# Fitting a minibinder to a GntR-type target

The starting design is a 69-residue minibinder of three helices. Its second and third helices lie against a largely hydrophobic helical surface on the target, an HTH gntR-type domain-containing protein from Bacillota, while its first helix sits beside the target's N-terminal loop.

Target sequence: MLWQFSGDAPIYSQLIEQIKVGIVSGVFPPGERLPSVRDLATEAGVNPNTMQRALTELERDGLVYSQRTAGRFVTEDKAMIETAKRALAERHITAFLDAMTRLGYQREEVINMLRQEITEGGNGDVSLAV

Starting binder: SEEELDELDEREDAEVEAELDPEDRELYQRLSRKFKDIAKRAGFASPEARYEFRSSYRKFLILFFFILN

In silico complex, binder last:
């Protein structure tokens, strides 16, 4: 699990986001048992109570479910996982574009900037990058 | 401190890069460099604000390379 935290949001909300990334990327496959709260908290370097709160919220979102004595599991509903993937993508893209807009960049400028880097790196026409 | 945030930023990039194959790593490095140059020129009010901007584009890049592929 690739844990990345910033100082611009509460840790528990970042945990929710990072676990969602794990679910939608397949690091935590559909229907599989999640690591314990303690193991996840140790891996992420966070307080177990904070991790518990994050997992409870994921249950409310329907991405995680509990079985009484067996622990917590990733939902088996692949459509729900795909919906979460789209919502996560929209949120990250919006946050990034908002950050660039605050620096004075228009959305089209950002999109063109990204296209240029992907195109130049992908086909060997680097000399035509103007 | 600013030095601690810069070290953390470098470590976080290294962690992402370690998970990418060579071709994707090269693209990540180009995009990351471009956004780092932008952040340097932007004149953020604090090192924390600059780090938060860097975290924003890094999360976007993680999404791009690991989720949307």
């Amino acid at each position: 699990m690739l844990w990345q935290f910033s100082g611009d949001a509460p840790i528990y909300s970042q945990l929710i986001e990072q676990i969602k990334v794990g679910i939608v990327s397949g690091v935590f496959p559909p229907g599989e048992r999640l690591p314990s709260v303690r193991d996840l908290a140790t891996e992420a370097g966070v307080n177990p109570n904070t991790m518990q709160r994050a997992l409870t919220e994921l249950e409310r979102d329907g991405l995680v479910y509990s079985q009484r004595t067996a622990g917590r599991f990733v939902t088996e509903d692949k459509a729900m996982i795909e919906t979460a993937k789209r919502a996560l993508a929209e949120r990250h893209i919006t946050a990034f574009l908002d950050a660039m807009t605050r620096l004075g960049y228009q959305r089209e400028e950002v999109i063109n900037m990204l296209r240029q880097e992907i195109t130049e790196g992908g086909n060997g026409d680097v000399s035509l990058a103007v | 401190s600013e030095e601690e945030l810069d070290e953390l930023d470098e470590r976080e990039d290294a962690e992402v890069e370690a998970e990418l194959d060579p071709e994707d790593r090269e693209l990540y490095q180009r995009l990351s460099r471009k956004f780092k140059d932008i952040a340097k020129r932007a004149g953020f009010a604090s090192p924390e604000a600059r780090y938060e901007f860097r975290s924003s584009y890094r999360k976007f890049l993680i999404l791009f390379f690991f989720i949307l592929n």

All structures here are computed, and every shift in binding is a prediction model's assessment of the interface, not a measurement. Each variant is made from the best design so far, called the parent, and compared with it. Changes are always in the binder.

## Charged edges and the N-terminal loop

True or false: with L27M and K34Y, the binder holds the target less well than the parent? True, it is predicted to bind far less well, and no reliable complex emerges. In the parent's second helix, Leu27 rests on target Ile118, while Lys34 lies against target Met113 and forms a salt bridge with Glu117. Tyrosine cannot supply that positive charge, a plausible cause, though L27M may share the blame.

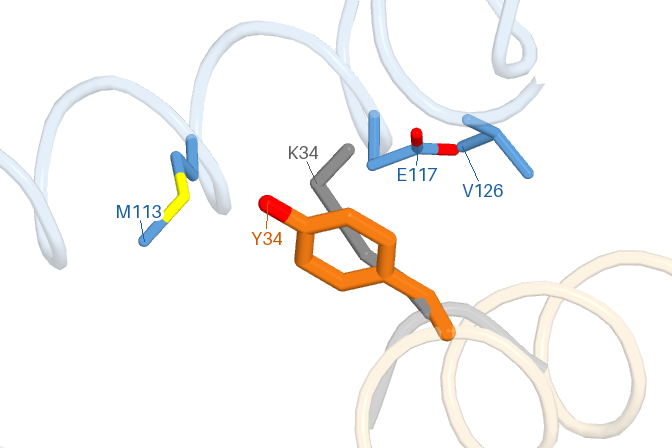
K34Y near target Met113 and Glu117, with the old side chain gray, the new one orange and target residues blue. Only one of the repeated predictions is pictured each time, with dashes for its possible hydrogen bonds; only those that persist from model to model count as bonds in the text.

What is your verdict on E52R with K59R, both in the third helix: tighter, looser or the same? About the same, by prediction. Arg52 removes a negative charge near target Asp8 but only grazes that residue. Arg59 settles against target His92, which lysine merely brushed. Neither change is kept.

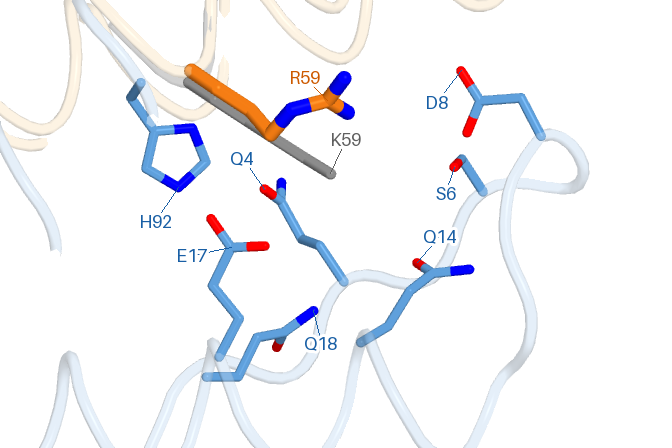
K59R among target residues including Gln14, Glu17 and His92.

How does E15Q, in the first helix, affect complex formation? The complex is predicted to be favored, and this variant becomes the parent. Like the glutamate, the uncharged glutamine only skims target Leu2, Trp3 and Gln4, so its own contacts do not explain the gain. Elsewhere, binder Tyr51 gains a hydrogen bond to the backbone of target Gly7, and binder Phe66 meets target Leu2, suggesting an indirect effect.

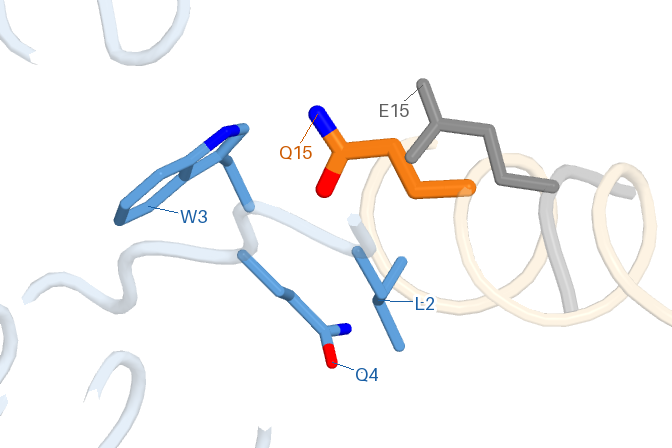
E15Q beside target Leu2, Trp3 and Gln4.

Is it true that K59D with F66L weakens binding? Yes, in the prediction, so both are dropped. Position 59 still touches target His92, but its charge is reversed near the acidic Asp8 and Glu17 of the target, which may be unfavorable. Leu66 contacts target Ser25 where phenylalanine reached Leu2, and binder Ile62 also loses Leu2. Either change could be responsible.

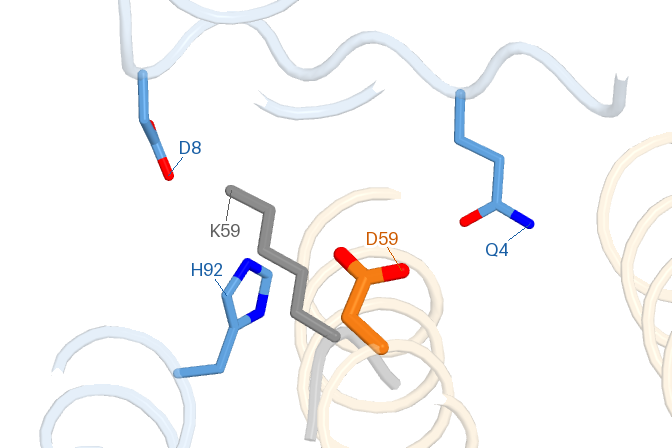
K59D with target Gln4, Asp8 and His92.

Do E12Q and F64L together make binding tighter, looser or no different? Tighter, the model predicts, and both are carried forward. Gln12, in the first helix, stays against target Gln4 but loses the glutamate's backbone hydrogen bond there and its contact with Ser6. Leu64, in the third helix, gives up the phenylalanine's contact with target Ile118. These losses hardly explain a gain. New interactions elsewhere may help: a salt bridge from binder Lys59 to target Glu17, and a backbone hydrogen bond from binder Ile67 to target Lys85.

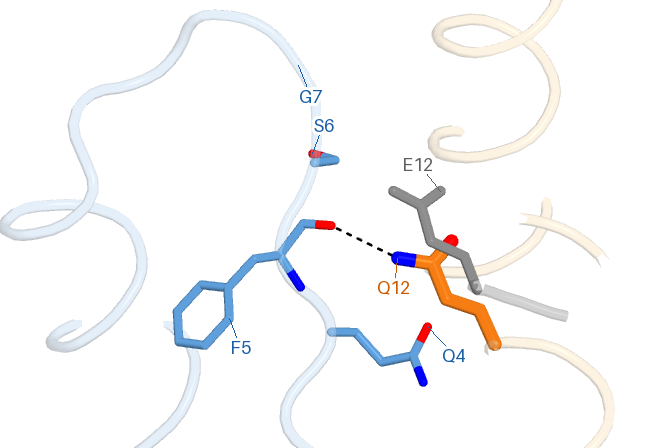
E12Q alongside the target loop from Gln4 to Gly7.

## The central hydrophobic surface

What do you expect F60M and L63Q to do to the complex? It is predicted to be disfavored, and the parent stays. Met60 reaches the same target residues as the phenylalanine, Ile93, Phe96 and Leu114, but with a flexible chain in place of a flat ring. Gln63 keeps target Ala89 and trades Ile93 for Leu88 and His92, bringing a polar amide into mostly nonpolar surroundings. Either could cost packing quality.

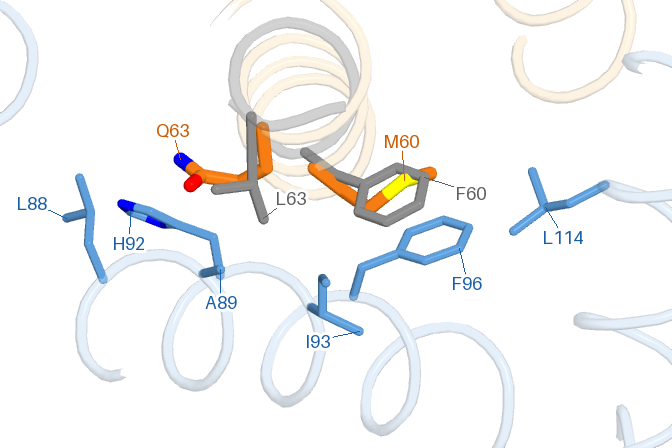
F60M and L63Q against target Leu88, Ala89, His92, Ile93, Phe96 and Leu114.

True or false: F53Y leaves the binder with a weaker hold? True, predicted binding falls, and the change is discarded. Phe53, in the third helix, fits against target Ala99, Met100 and Leu103. Tyrosine loses Ala99, and binder Ala42 parts from Leu103. The added hydroxyl probably suits this snug, nonpolar spot poorly.

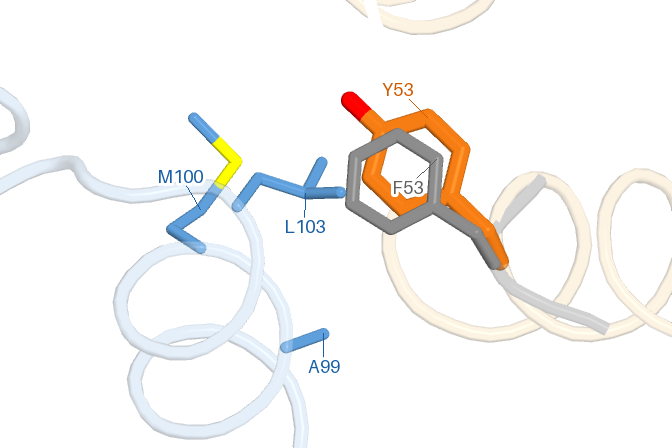
F53Y facing target Ala99, Met100 and Leu103.

How would you call S56I: tighter, looser or unchanged? Predicted binding is tighter, and Ile56 joins the parent. The small, polar serine scarcely reaches target Ala95, Phe96 and Ala99, whereas isoleucine nestles against them. It likely fills space that the short alanine side chains leave open, burying more hydrophobic surface.

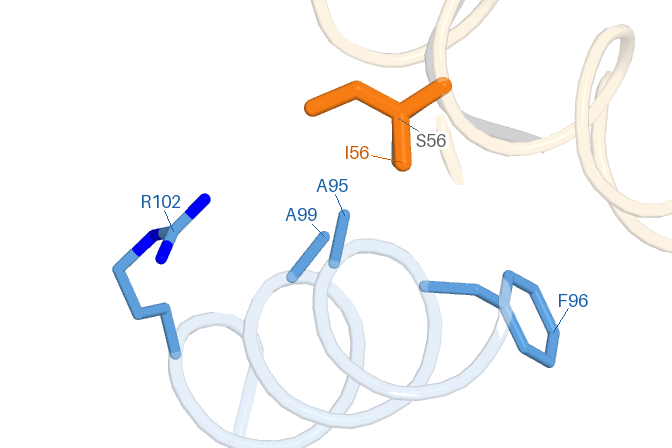
S56I next to target Ala95, Phe96, Ala99 and Arg102.

## The flanks of the interface

Do L31S and F44L help or hinder complex formation? They are predicted to hinder it greatly, so neither survives. Ser31 hydrogen-bonds to target Glu117, where leucine had packed, and Leu44, in a loop, keeps the phenylalanine's contact with target Leu103. However, binder Leu27 loses target Ile118, Arg30 loses its hydrogen bond to the Glu117 backbone, and Lys34 loses Met113. Smaller side chains may unsettle the second helix by more than a new hydrogen bond can repay.

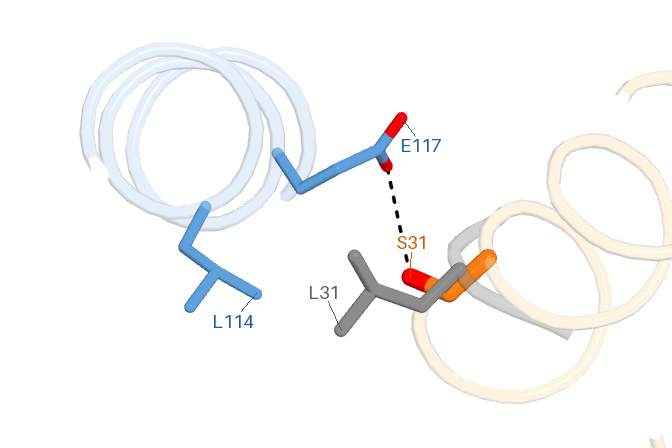
L31S near target Leu114 and Glu117.

Is it true that I67V, near the binder's C-terminus, loosens binding? No, it is predicted to bind about as well, and the parent is retained. The shorter valine lets go of target Val21 and Ser25 but keeps Val24, Lys85 and the backbone hydrogen bond to Lys85. Isoleucine's extra reach seems dispensable.

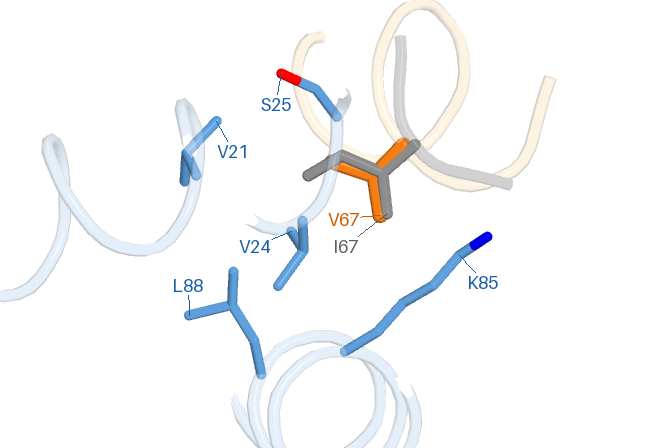
I67V with target Val21, Val24, Ser25 and Lys85.

Tighter, looser or the same with Q12R and F35I? Looser, according to the model, and both are set aside. Arg12 preserves what glutamine does in this parent, touching target Gln4 and hydrogen-bonding to the Phe5 backbone. Phe35 spans target Phe96, Met100 and Leu114, but isoleucine reaches only Phe96, and the neighboring binder Lys34 loses its salt bridge. The missing ring is the likelier cause, though it is not tested alone.

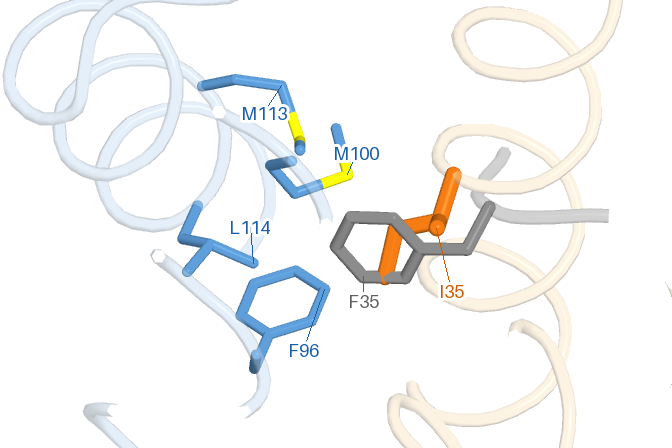
F35I opposite target Phe96, Met100, Met113 and Leu114.

What happens to the complex with K34N and F35W? It is predicted to be strongly disfavored, with no dependable binding arrangement, and the parent stands. Asparagine lacks the charge and length that Lys34 offers target Glu117 and Met113, while tryptophan may be too bulky for the space Phe35 occupies. Both variants that replace Lys34 fare very poorly, but each carries a second change.

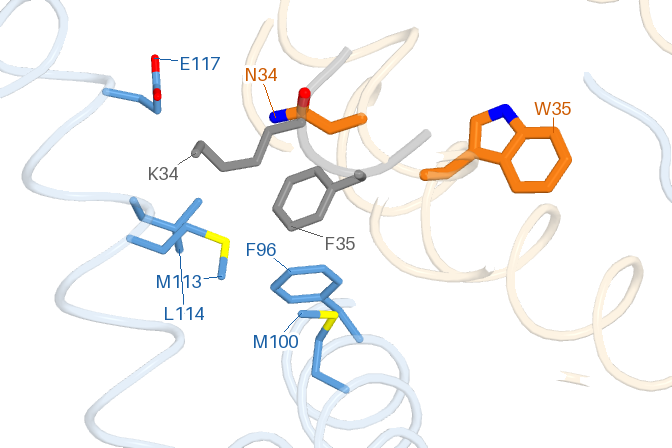
F35W and K34N overlaid on the parent's pose, with target Phe96, Met100, Met113, Leu114 and Glu117.

True or false: E10R weakens the interaction? False, predicted binding is about the same, and the change is not adopted. Neither side chain at this first-helix position makes lasting contact with the target, which probably explains why reversing the charge matters so little.

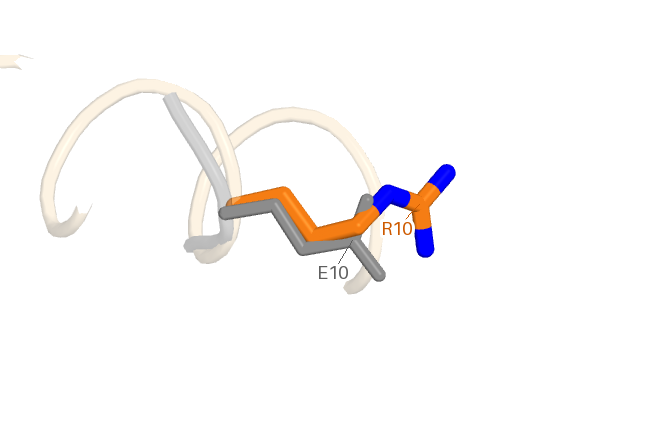
E10R, with no target residue close enough to draw.

What is your verdict on I38T? Binding is predicted to be looser, so Ile38 stays. In the second helix, isoleucine lies against target Tyr105 and Met113, while threonine keeps only Tyr105. Both are branched near the backbone, so the loss likely comes from threonine being shorter and more polar.

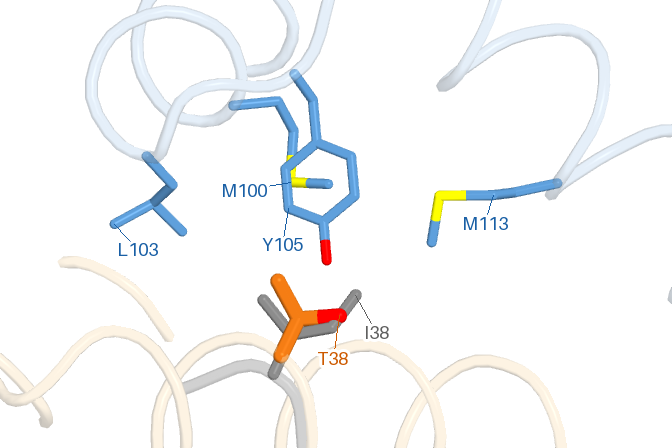
I38T among target Met100, Leu103, Tyr105 and Met113.

## Along the third helix

How does the complex fare with Y51M and L63F? It is predicted to be heavily disfavored, and neither is kept. Tyr51 hydrogen-bonds to the backbone of target Phe5 and rests on Ser6, whereas methionine has no stable contact. The larger Phe63 keeps target Ala89 but exchanges Ile93 for Leu88. Binder Lys59 also loses its salt bridge, and binder Glu19 and Phe66 lose target Leu2. The loss of the loop contact and a poorer fit at position 63 may both contribute.

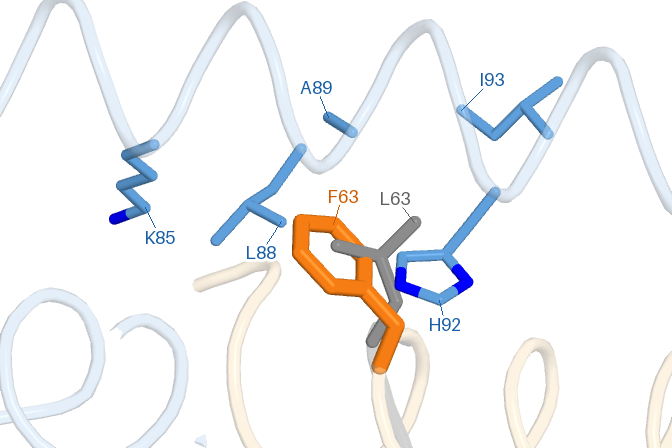
L63F beside target Leu88, Ala89, His92 and Ile93.

Is it true that E52R on its own binds less well than the parent? No, the prediction is about level, and Glu52 remains. Arginine replaces a like-charge pairing with target Asp8 by a salt bridge, yet no clear benefit follows, as in the earlier variant containing it. Water may screen the charges at this edge.

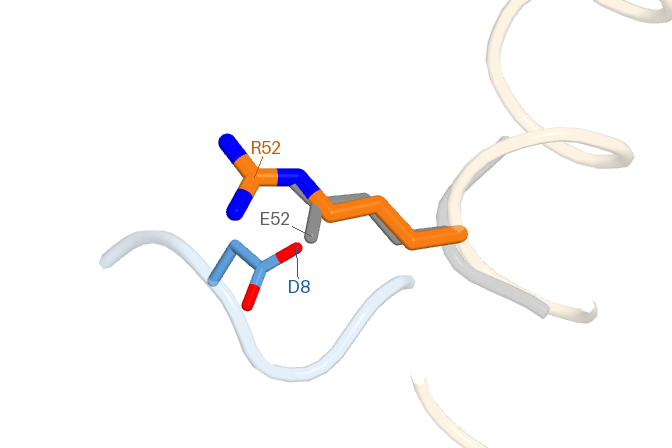
E52R next to target Asp8.

Are Y57V and I67V together tighter, looser or the same? Tighter, by prediction, and both are kept. Val57 touches target Phe96 as tyrosine did, and Val67 again retains Val24 and Lys85. Binder Phe35 now reaches target Met113, binder Arg30 hydrogen-bonds to the target's Gly121 backbone, and binder Ile62 swaps target Gln4 for Leu2. Since I67V alone made little difference to this same parent, the gain probably comes from Y57V or the combination, perhaps because a smaller side chain lets its neighbors settle closer.

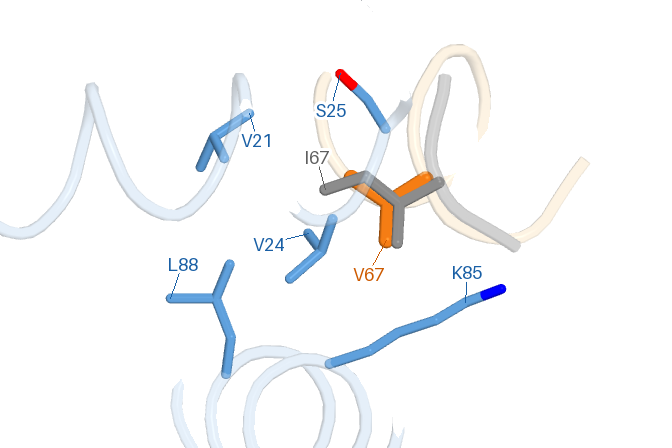
I67V near target Val21, Val24, Ser25, Lys85 and Leu88.

## What this target wants from a binder

The best design overall carries E12Q, E15Q, S56I, Y57V, F64L and V67 in place of isoleucine. It is predicted to bind far better than the start, with a confidently modelled interface.

Final binder: SEEELDELDERQDAQVEAELDPEDRELYQRLSRKFKDIAKRAGFASPEARYEFRSIVRKFLILLFFVLN

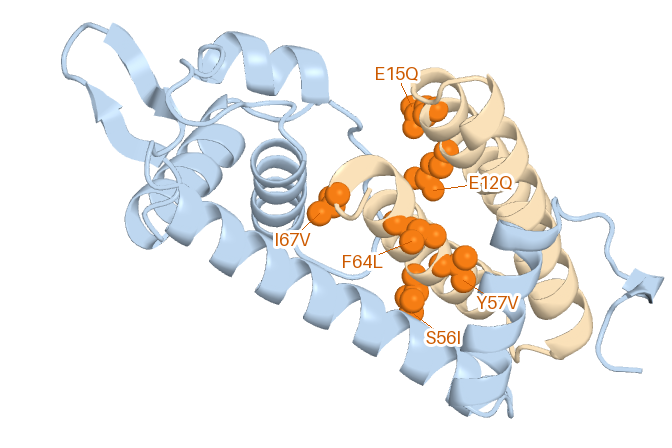
The whole final complex, with the target pale blue, the binder pale orange and side chains that differ from the start as orange spheres.

The predictions favor close nonpolar packing over target Phe96, Ala99, Met100, Leu103, Met113 and Leu114. Single changes support phenylalanine at binder position 53 and isoleucine at 38 and 56. Paired changes suggest, less directly, keeping Phe35, Phe60 and Leu63, along with Leu31 and Phe44 on the flanks. Bigger is not always better, as valine serves at 57 and 67, and leucine at 64.

Around this core, the predictions favor binder Lys34 and Arg30 facing target Glu117, a positive side chain at 59 near target Glu17, and neutral glutamines at 12 and 15 beside the N-terminal loop. Binder Tyr51 also seems worth keeping, although its loop contact is not steady in the final model. Reversing the charge at 10 or 52 brings little. What to avoid, on these predictions, is adding polar groups to the hydrophobic center, substantially resizing the side chains at 35 and 63, or giving up the charge that faces Glu117.